Interviewer: Which surface of the target does this nanobody cover?

Designer: It lies across several strands and adjoining loops of an amniote DNA-directed RNA polymerase subunit, where nonpolar side chains sit among charged groups and exposed backbone. Every structure and outcome discussed here is computed, not measured.

Interviewer: The target sequence is: MAAGCSESPRPPPTGERPVAGPAGVVPCLELPSYAAACALVSGRYSCLVAVPHRRHIALSPRYLSRKRSGIREQLDAELLRYSESLLGVPIAYDNIRVVGELGDIYDDQGHIHLNIEADFVIFCPEPGQKLVGTVNKVSSSHIGCLVHGCFNASIPKPEHMSFEQWQTLEINVGDKLEFDVFRLDSDAAGVFCIRGKLNTE

The starting nanobody is: QVQLQESGGGLVQAGGSLRLSCVASGRGARITNSVWFRQAPGKERKFVAAILDGEPLYAESVKGRFTISRDNAKNTVHLQMNSLKPEDTAVYYCHSGFEGYPGAYWGKGTQVTVSS

Structure prediction before any mutation:
């Protein structure tokens, strides 16, 4: 079920779009540095943890003289996507260490095989936990916000709340909002996202 | 559907040992990767030990004292904690994935208290 991740009612506009950073609105999907991600770990309801992990990397031969760039390109491609290996969604990494011999093992397609270890900050919420997001959209049907500056969360109006009650909430773009995780999902590009519910109970 | 339950915590004197277990329940739920974290009051959850892709990894503060293992027959992950110190006092959480299930799950935690 891919539909729960961004704006519930309508996909975002496409094209030259998107993240419309008009007056004072925080842009969507900003990746933190490793240092910034580590600083977020101690935050209330962060649902972030730091985990070391080993990875096997196969590099195209074009990286023979720049193996660290190749490693970083592969690790960057994993960011913001759920990883079974990490048991969560990596948002940052650092401290890459090569284990064993670098680039000495080629496969039958010419790729260079190496093992690395790195320190990751991963996002690992589950339904029922609380999160804090920064509101970037308020509509008649839902509130959109960013968690840690990089994960879209959508919080629909509760069925029990009248339309008038919803419209009188004083929740504005730029506000910090605590909410409960209802469901976790991925968008069409595989990027992790959150369906939340208001913490009114 | 699937749940994790930690056990084996308790009160122990410094220098003692405890064996924590994390048992998965749910039809057909087979543990894959697992990480133990711990959280002292007012502190963030911190990595303790992991079995990730079949390899054990340990935090420096526990290396040589703690051993993580997985018993596939019983669908259980263990954390053997030896030479316990007062700074090991925390709630210990198991975080595991399951074969064939999306996502990863947290246990509810088990308290370990090491008295000086």
């Amino acid at each position: 079920m891919a539909a729960g991740c961004s704006e519930s009612p309508r996909p975002p506009p496409t094209g030259e779009r998107p993240v419309a950073g008009p007056a004072g609105v925080v842009p969507c999907l900003e990746l933190p540095s490793y240092a910034a991600a580590c600083a977020l770990v101690s935050g209330r309801y962060s649902c972030l943890v730091a985990v070391p992990h080993r990875r096997h990397i196969a590099l195209s031969p074009r990286y023979l003289s720049r193996k660290r760039s190749g490693i970083r390109e592969q690790l960057d491609a994993e960011l913001l996507r759920y990883s079974e290996s990490l048991l969560g969604v990596p948002i940052a990494y650092d401290n890459i260490r090569v284990v064993g011999e670098l680039g000495d093992i080629y496969d039958d397609q010419g790729h260079i095989h190496l093992n690395i270890e790195a320190d990751f900050v991963i996002f690992c919420p589950e339904p029922g936990q609380k999160l804090v997001g920064t509101v970037n959209k308020v509509s008649s049907s839902h509130i959109g916000c960013l968690v840690h500056g990089c994960f879209n969360a959508s919080i629909p109006k509760p069925e029990h709340m009248s339309f008038e009650q919803w419209q009188t909430l004083e929740i504005n773009v730029g506000d910090k909002l605590e909410f409960d995780v209802f469901r976790l999902d991925s968008d069409a590009a595989g990027v992790f996202c959150i369906r939340g519910k208001l913490n009114t109970e | 559907q699937v749940q994790l339950q930690e056990s084996g915590g308790g009160l122990v004197q410094a220098g003692g040992s405890l064996r924590l277990s994390c048992v998965a329940s749910g039809r057909g739920a087979r543990i894959t990767n697992s990480v133990w974290f711990r959280q002292a009051p007012g502190k963030e959850r911190k990595f303790v030990a992991a079995i990730l892709d079949g390899e054990p990894l340990y935090a420096e503060s526990v290396k040589g004292r703690f051993t993580i293992s997985r018993d596939n027959a019983k669908n259980t992950v263990h954390l053997q904690m030896n030479s316990l110190k007062p700074e090991d006092t925390a709630v210990y959480y198991c975080h595991s994935g399951f074969e064939g299930y999306p996502g990863a799950y947290w246990g509810k935690g088990t308290q370990v208290t090491v008295s000086s």

Numbering runs sequentially along each chain, with no antibody scheme. What does the binder variant E55W+L57W do?

Designer: In CDR2, E55 forms a salt bridge with target R54, and L57 rests on target H53. The swaps are expected to reduce affinity sharply. No reliable pose emerges, perhaps because they remove a charge pair and add considerable bulk.

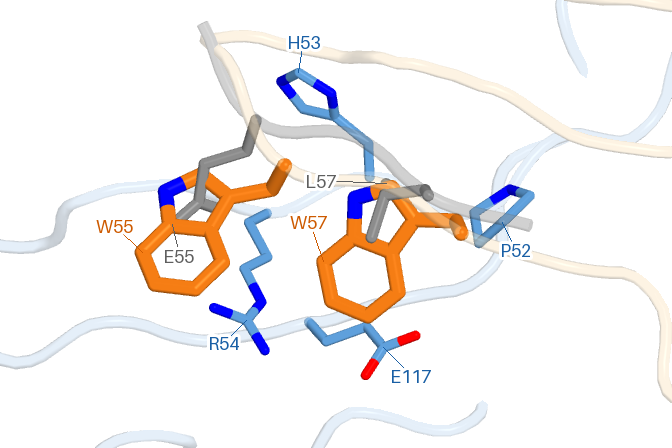
E55W+L57W, with old side chains gray, new ones orange, and target P52, H53, R54 and E117 blue. Dashes in these pictures mark polar contacts in a single prediction; the text follows the consensus of the predictions, so the two can differ.

Interviewer: And E55D+L57Q?

Designer: Starting from those same contacts, this variant is predicted to bind more weakly. D55 keeps the salt bridge, and Q57 lies against target R54. Losing leucine's nonpolar packing may be the cost, though the shorter acid could also matter.

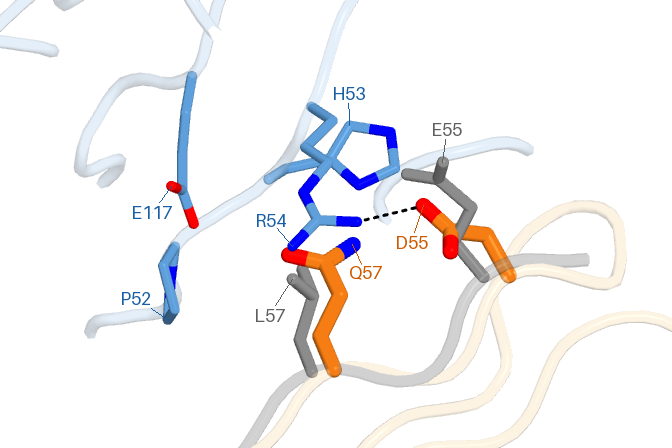
E55D+L57Q beside target P52, H53 and R54.

Interviewer: What about N33T+S96D?

Designer: N33, in CDR1, hydrogen-bonds to the backbone of target S85 and touches target L87, which S96 in CDR3 only grazes. The calculation strongly disfavors the pair and leaves the binder's position uncertain. Threonine may miss the hydrogen bond, or aspartate may put charge too near a nonpolar surface.

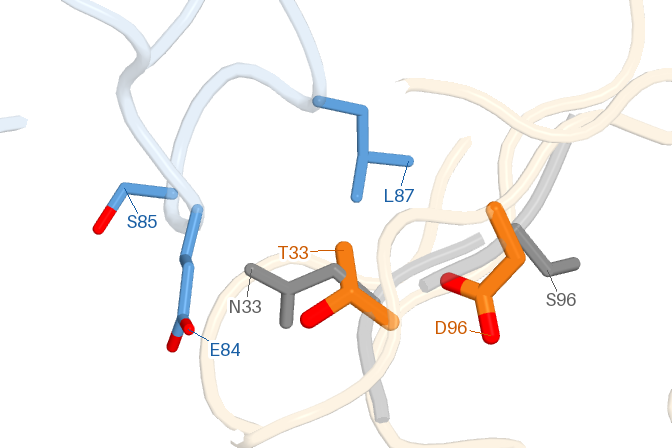
N33T+S96D overlaid on the parent pose, near target E84, S85 and L87.

Interviewer: How does L52A+L57Y fare?

Designer: Both CDR2 leucines lean on target H53. Replacing them is expected to hurt badly. There is no dependable complex to inspect, but alanine could leave a gap while tyrosine crowds its neighbors.

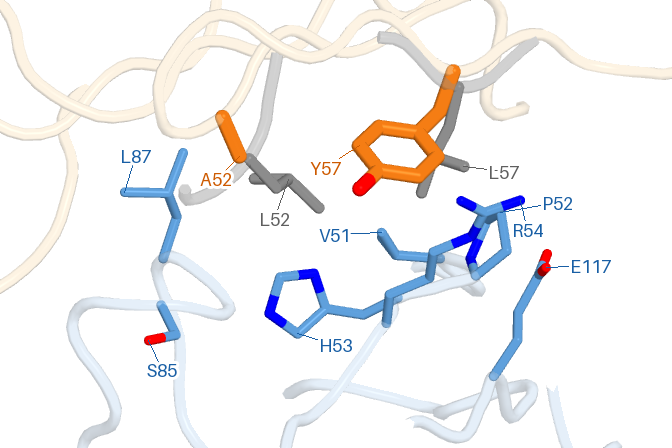
L52A+L57Y overlaid on the parent pose, around target P52, H53 and R54.

Interviewer: And L52T+F98I?

Designer: L52 touches target H53, while F98 in CDR3 has no lasting target contact. This variant is far inferior by the score, and its placement is unresolved. Threonine offers less nonpolar surface, and F98 might support its own loop; either could matter.

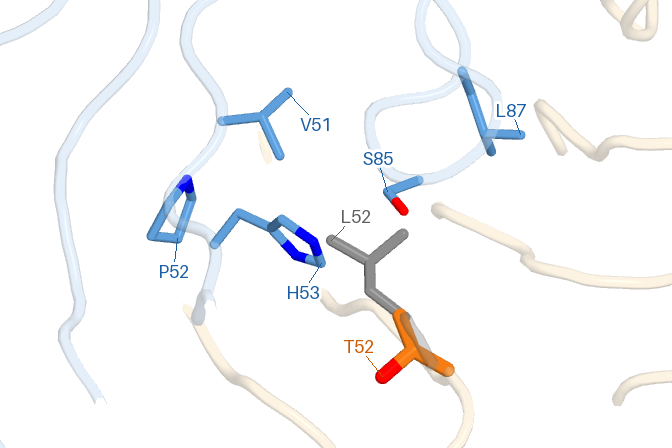
L52T overlaid on the parent pose, near target H53 and S85.

Interviewer: What happens with L52N+A104Q?

Designer: Besides L52 on target H53, this changes A104 in CDR3, which touches target L87 and hydrogen-bonds through its backbone to target Y82. Much weaker binding is predicted, with no trustworthy pose. Polar amides plausibly suit these packing sites poorly.

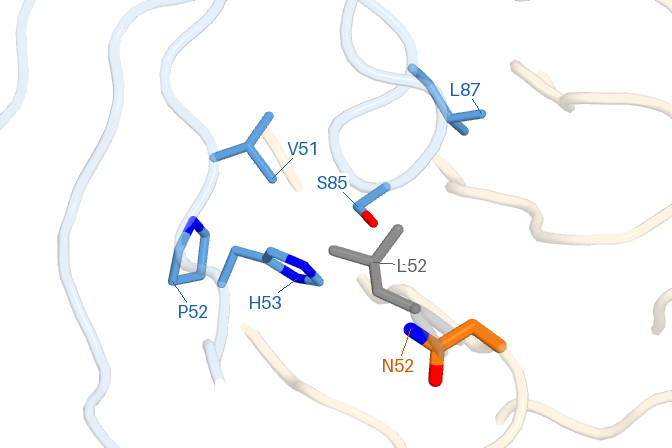
L52N overlaid on the parent pose, near target H53, S85 and L87.

Interviewer: What about G97T alone?

Designer: G97, in CDR3, just brushes target L87. The swap is strongly disfavored by the calculation, and no clear binding arrangement remains. The loop may need glycine's small size or its backbone freedom.

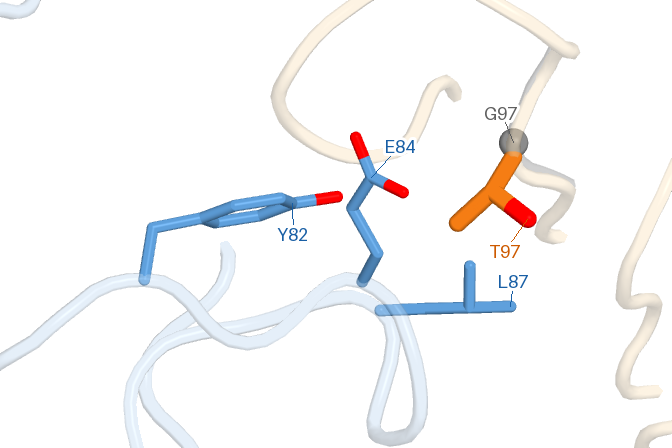
G97T overlaid on the parent pose, near target Y82, E84 and L87.

Interviewer: And R30S+L52I?

Designer: R30, in CDR1, makes no consistent contact, and L52 rests on target H53. Together the swaps are expected to enhance affinity, so this becomes the parent sequence. S30 also lacks a steady partner, while I52 touches both H53 and S85 on the target. Binder N33 loses its bond to target S85, and binder E44 its contact with target S42. Isoleucine may fit better while staying nonpolar, but its effect is not isolated.

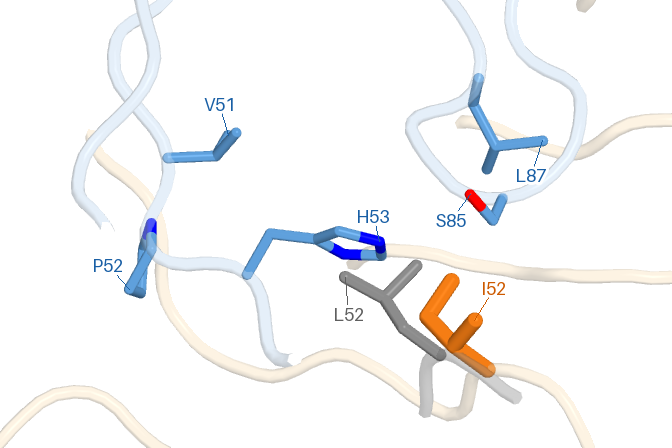
L52I among target P52, H53 and S85.

Interviewer: From that parent, what does N33V+A104L do?

Designer: N33 now hydrogen-bonds to the backbone of target E84, A104's backbone bonds to target Y82, and both touch target L87. A large loss of affinity is expected, and the pose is uncertain. Valine cannot make a side-chain hydrogen bond, and leucine may be too big.

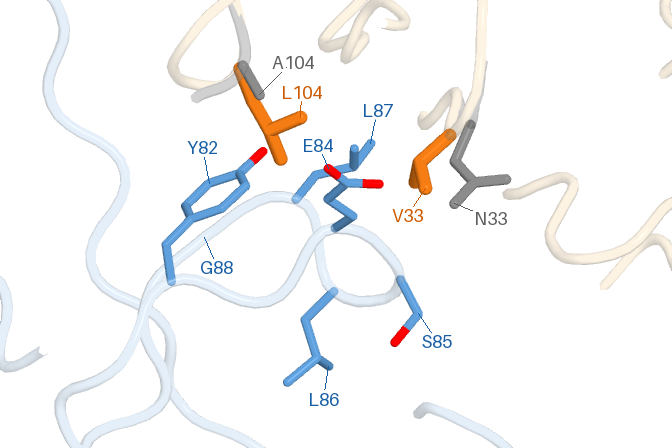
N33V+A104L overlaid on the parent pose, near target Y82, E84 and L87.

Interviewer: How about S96A+Y105N?

Designer: In CDR3, S96 skims target L87 and Y105 skims target E126. The variant is superior by the score, and both swaps are carried forward. The new residues make equally marginal contacts, so the interface does not explain the gain.

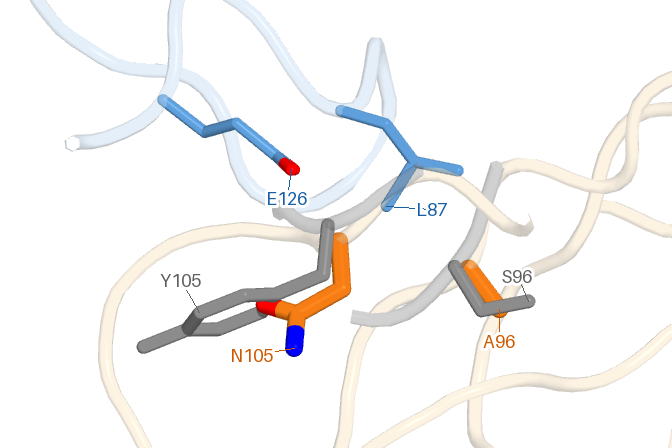
S96A+Y105N with target L87 and E126.

Interviewer: And G103F?

Designer: G103, in CDR3, uses its backbone to hydrogen-bond with target Y82. The variant is predicted to bind more tightly and becomes the parent sequence. In place of that bond, the ring nestles against target Y82, L184, D185 and F192. Covering this largely nonpolar patch probably outweighs the lost bond.

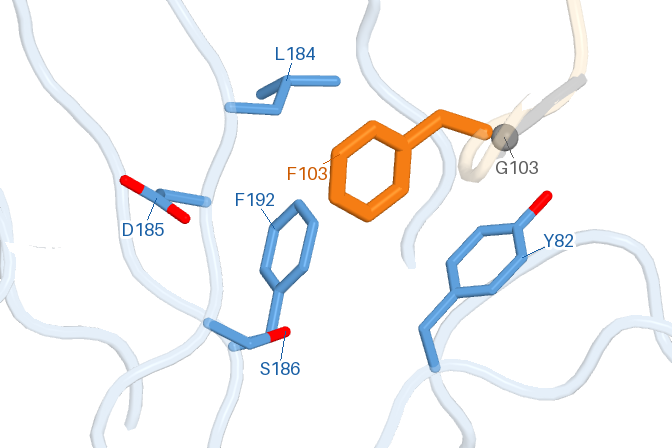
G103F beside target Y82, L184, D185 and F192.

Interviewer: What does S34T+N105Y do?

Designer: S34, in CDR1, scarcely reaches target L87, and N105 only brushes target E126. Predicted affinity is about the same, so the parent sequence stays. Both replacements remain at the fringe, which may be why they matter little.

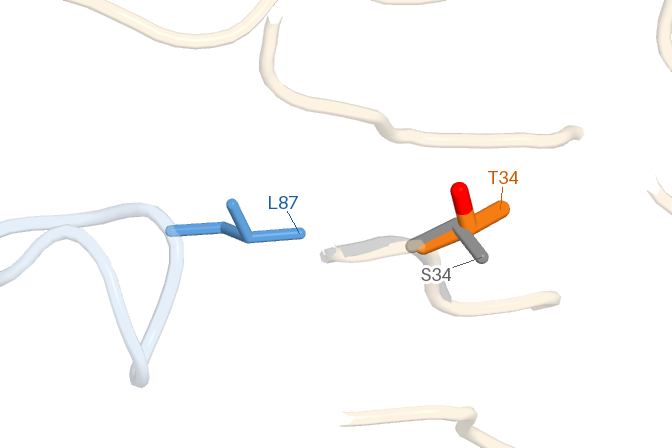
S34T near target L87.

Interviewer: And L57I+F103L?

Designer: L57 now rests on target P52 and R54, and F103 covers the patch around target F192. The pair is expected to hurt. I57 keeps the same partners, but L103 retains only target Y82 and L184, and contacts shift at binder N33, F37, E44 and I52. Poorer coverage of the patch is a likely cause, though I57 may contribute.

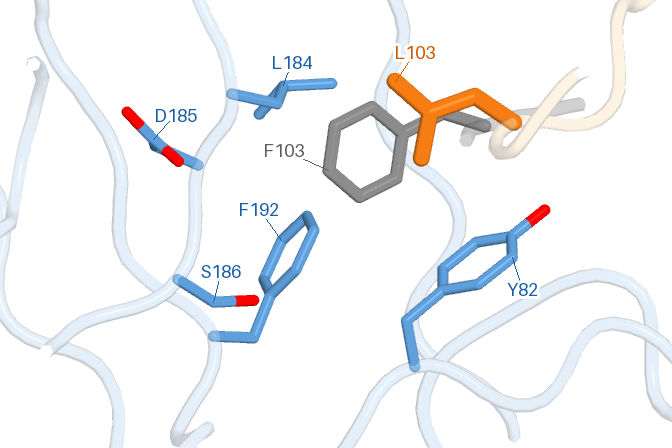
F103L beside target Y82, L184, D185 and F192.

Interviewer: What about H95Q+A104L?

Designer: H95, in CDR3, lies against target L87 and hydrogen-bonds to its backbone; A104 contacts target L87 and Y82. The variant is far inferior by the score, with no settled pose. Every variant enlarging A104 has fared badly, suggesting limited room, but each also carries another swap.

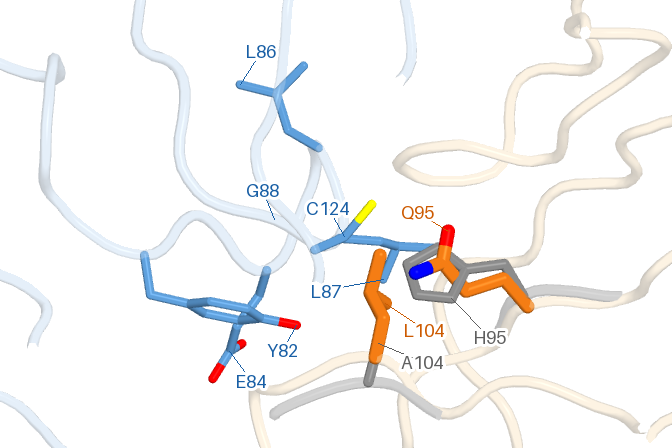
H95Q+A104L overlaid on the parent pose, near target Y82, L87 and C124.

Interviewer: How does I52R+F103L compare?

Designer: In this parent, I52 touches target S85, while F103 spans target Y82, L184, D185 and F192. The swaps are expected to reduce affinity greatly, and the binder cannot be placed reliably. The drop exceeds that of the other F103L variant, suggesting that a long, charged residue suits position 52 poorly.

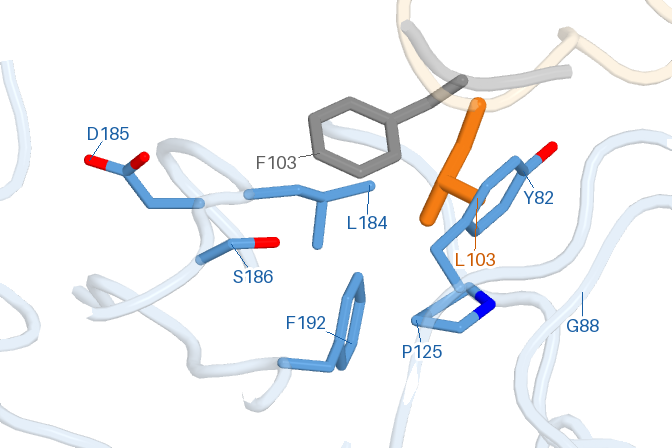
F103L overlaid on the parent pose, near target Y82, L184 and F192.

Interviewer: And S34T by itself?

Designer: S34 grazes target L87. The calculation has no real preference, and the parent sequence stands. T34 makes the same faint contact. By comparison with S34T+N105Y, restoring Y105 also looks neutral, which hints that S96A supplies the gain in S96A+Y105N.

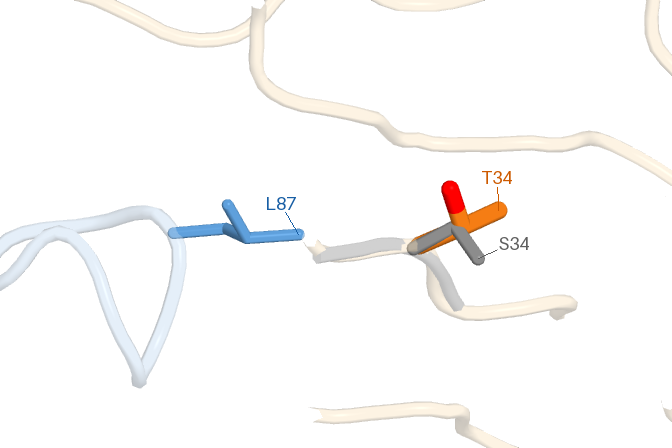
S34T alongside target L87.

Interviewer: What happens with N33H+F103I?

Designer: N33 bonds to the backbone of target E84 and touches target L87; F103 sits on its nonpolar patch. This variant is predicted to bind far more weakly, without a credible pose. Histidine may not match asparagine's geometry, and isoleucine lacks the broad ring.

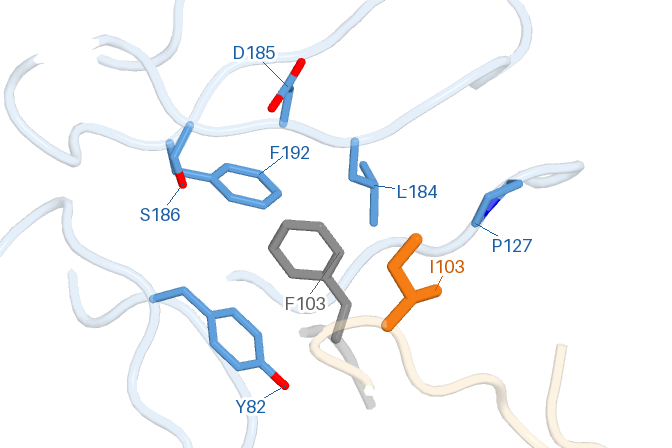
F103I overlaid on the parent pose, near target Y82, L184 and F192.

Interviewer: And G97N?

Designer: G97 has only a glancing contact with target L87. The swap is expected to hurt severely. Yet N97 hydrogen-bonds to target Y82 and the backbone of target E84, and presses against E84 and L87. Those contacts do not explain the loss; as with threonine, a side chain here may strain the loop.

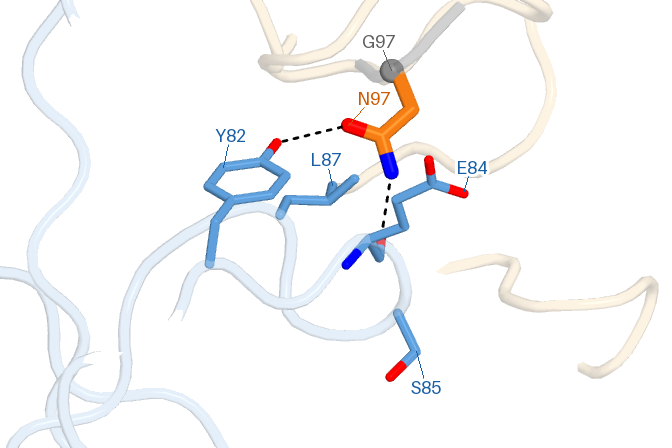
G97N among target Y82, E84, S85 and L87.

Interviewer: Which design comes out best overall?

Designer: The one carrying R30S+L52I+S96A+G103F+Y105N, which is far superior to the start by the score and has a confidently predicted interface. Its sequence is: QVQLQESGGGLVQAGGSLRLSCVASGRGASITNSVWFRQAPGKERKFVAAIIDGEPLYAESVKGRFTISRDNAKNTVHLQMNSLKPEDTAVYYCHAGFEGYPFANWGKGTQVTVSS

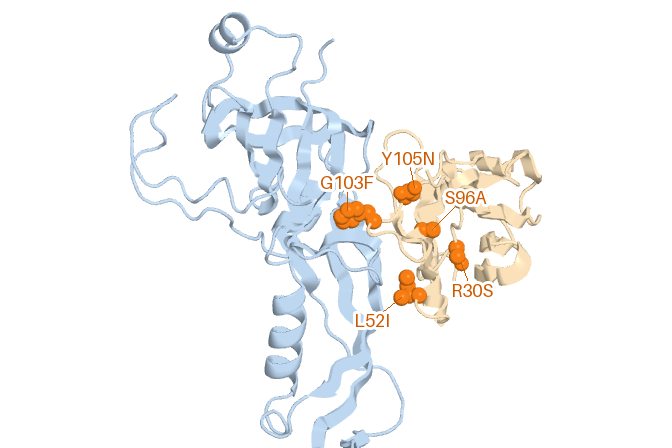
The final complex, with the target pale blue, the binder pale orange and side chains that differ from the start as orange spheres.

Interviewer: So what does this target want from a binder?

Designer: The predictions favor an aromatic ring at binder position 103, over target Y82, L184 and F192, and aliphatic side chains at 52 and 57. Around target L87, they favor keeping binder N33 and H95, which hydrogen-bond to the target's backbone, with small residues at 96 and 104 and glycine at 97.

The framework also carries the modelled interface, though no swap tests it. Binder F37 and F47 cover target V49, V51 and P52, while binder W106 packs and hydrogen-bonds at target C124 and E126.

The calculations argue against polar or very small residues at 52, bulky rings in CDR2 and larger residues at 104, although that evidence comes from paired swaps. They also disfavor both replacements for G97, even the one that adds hydrogen bonds.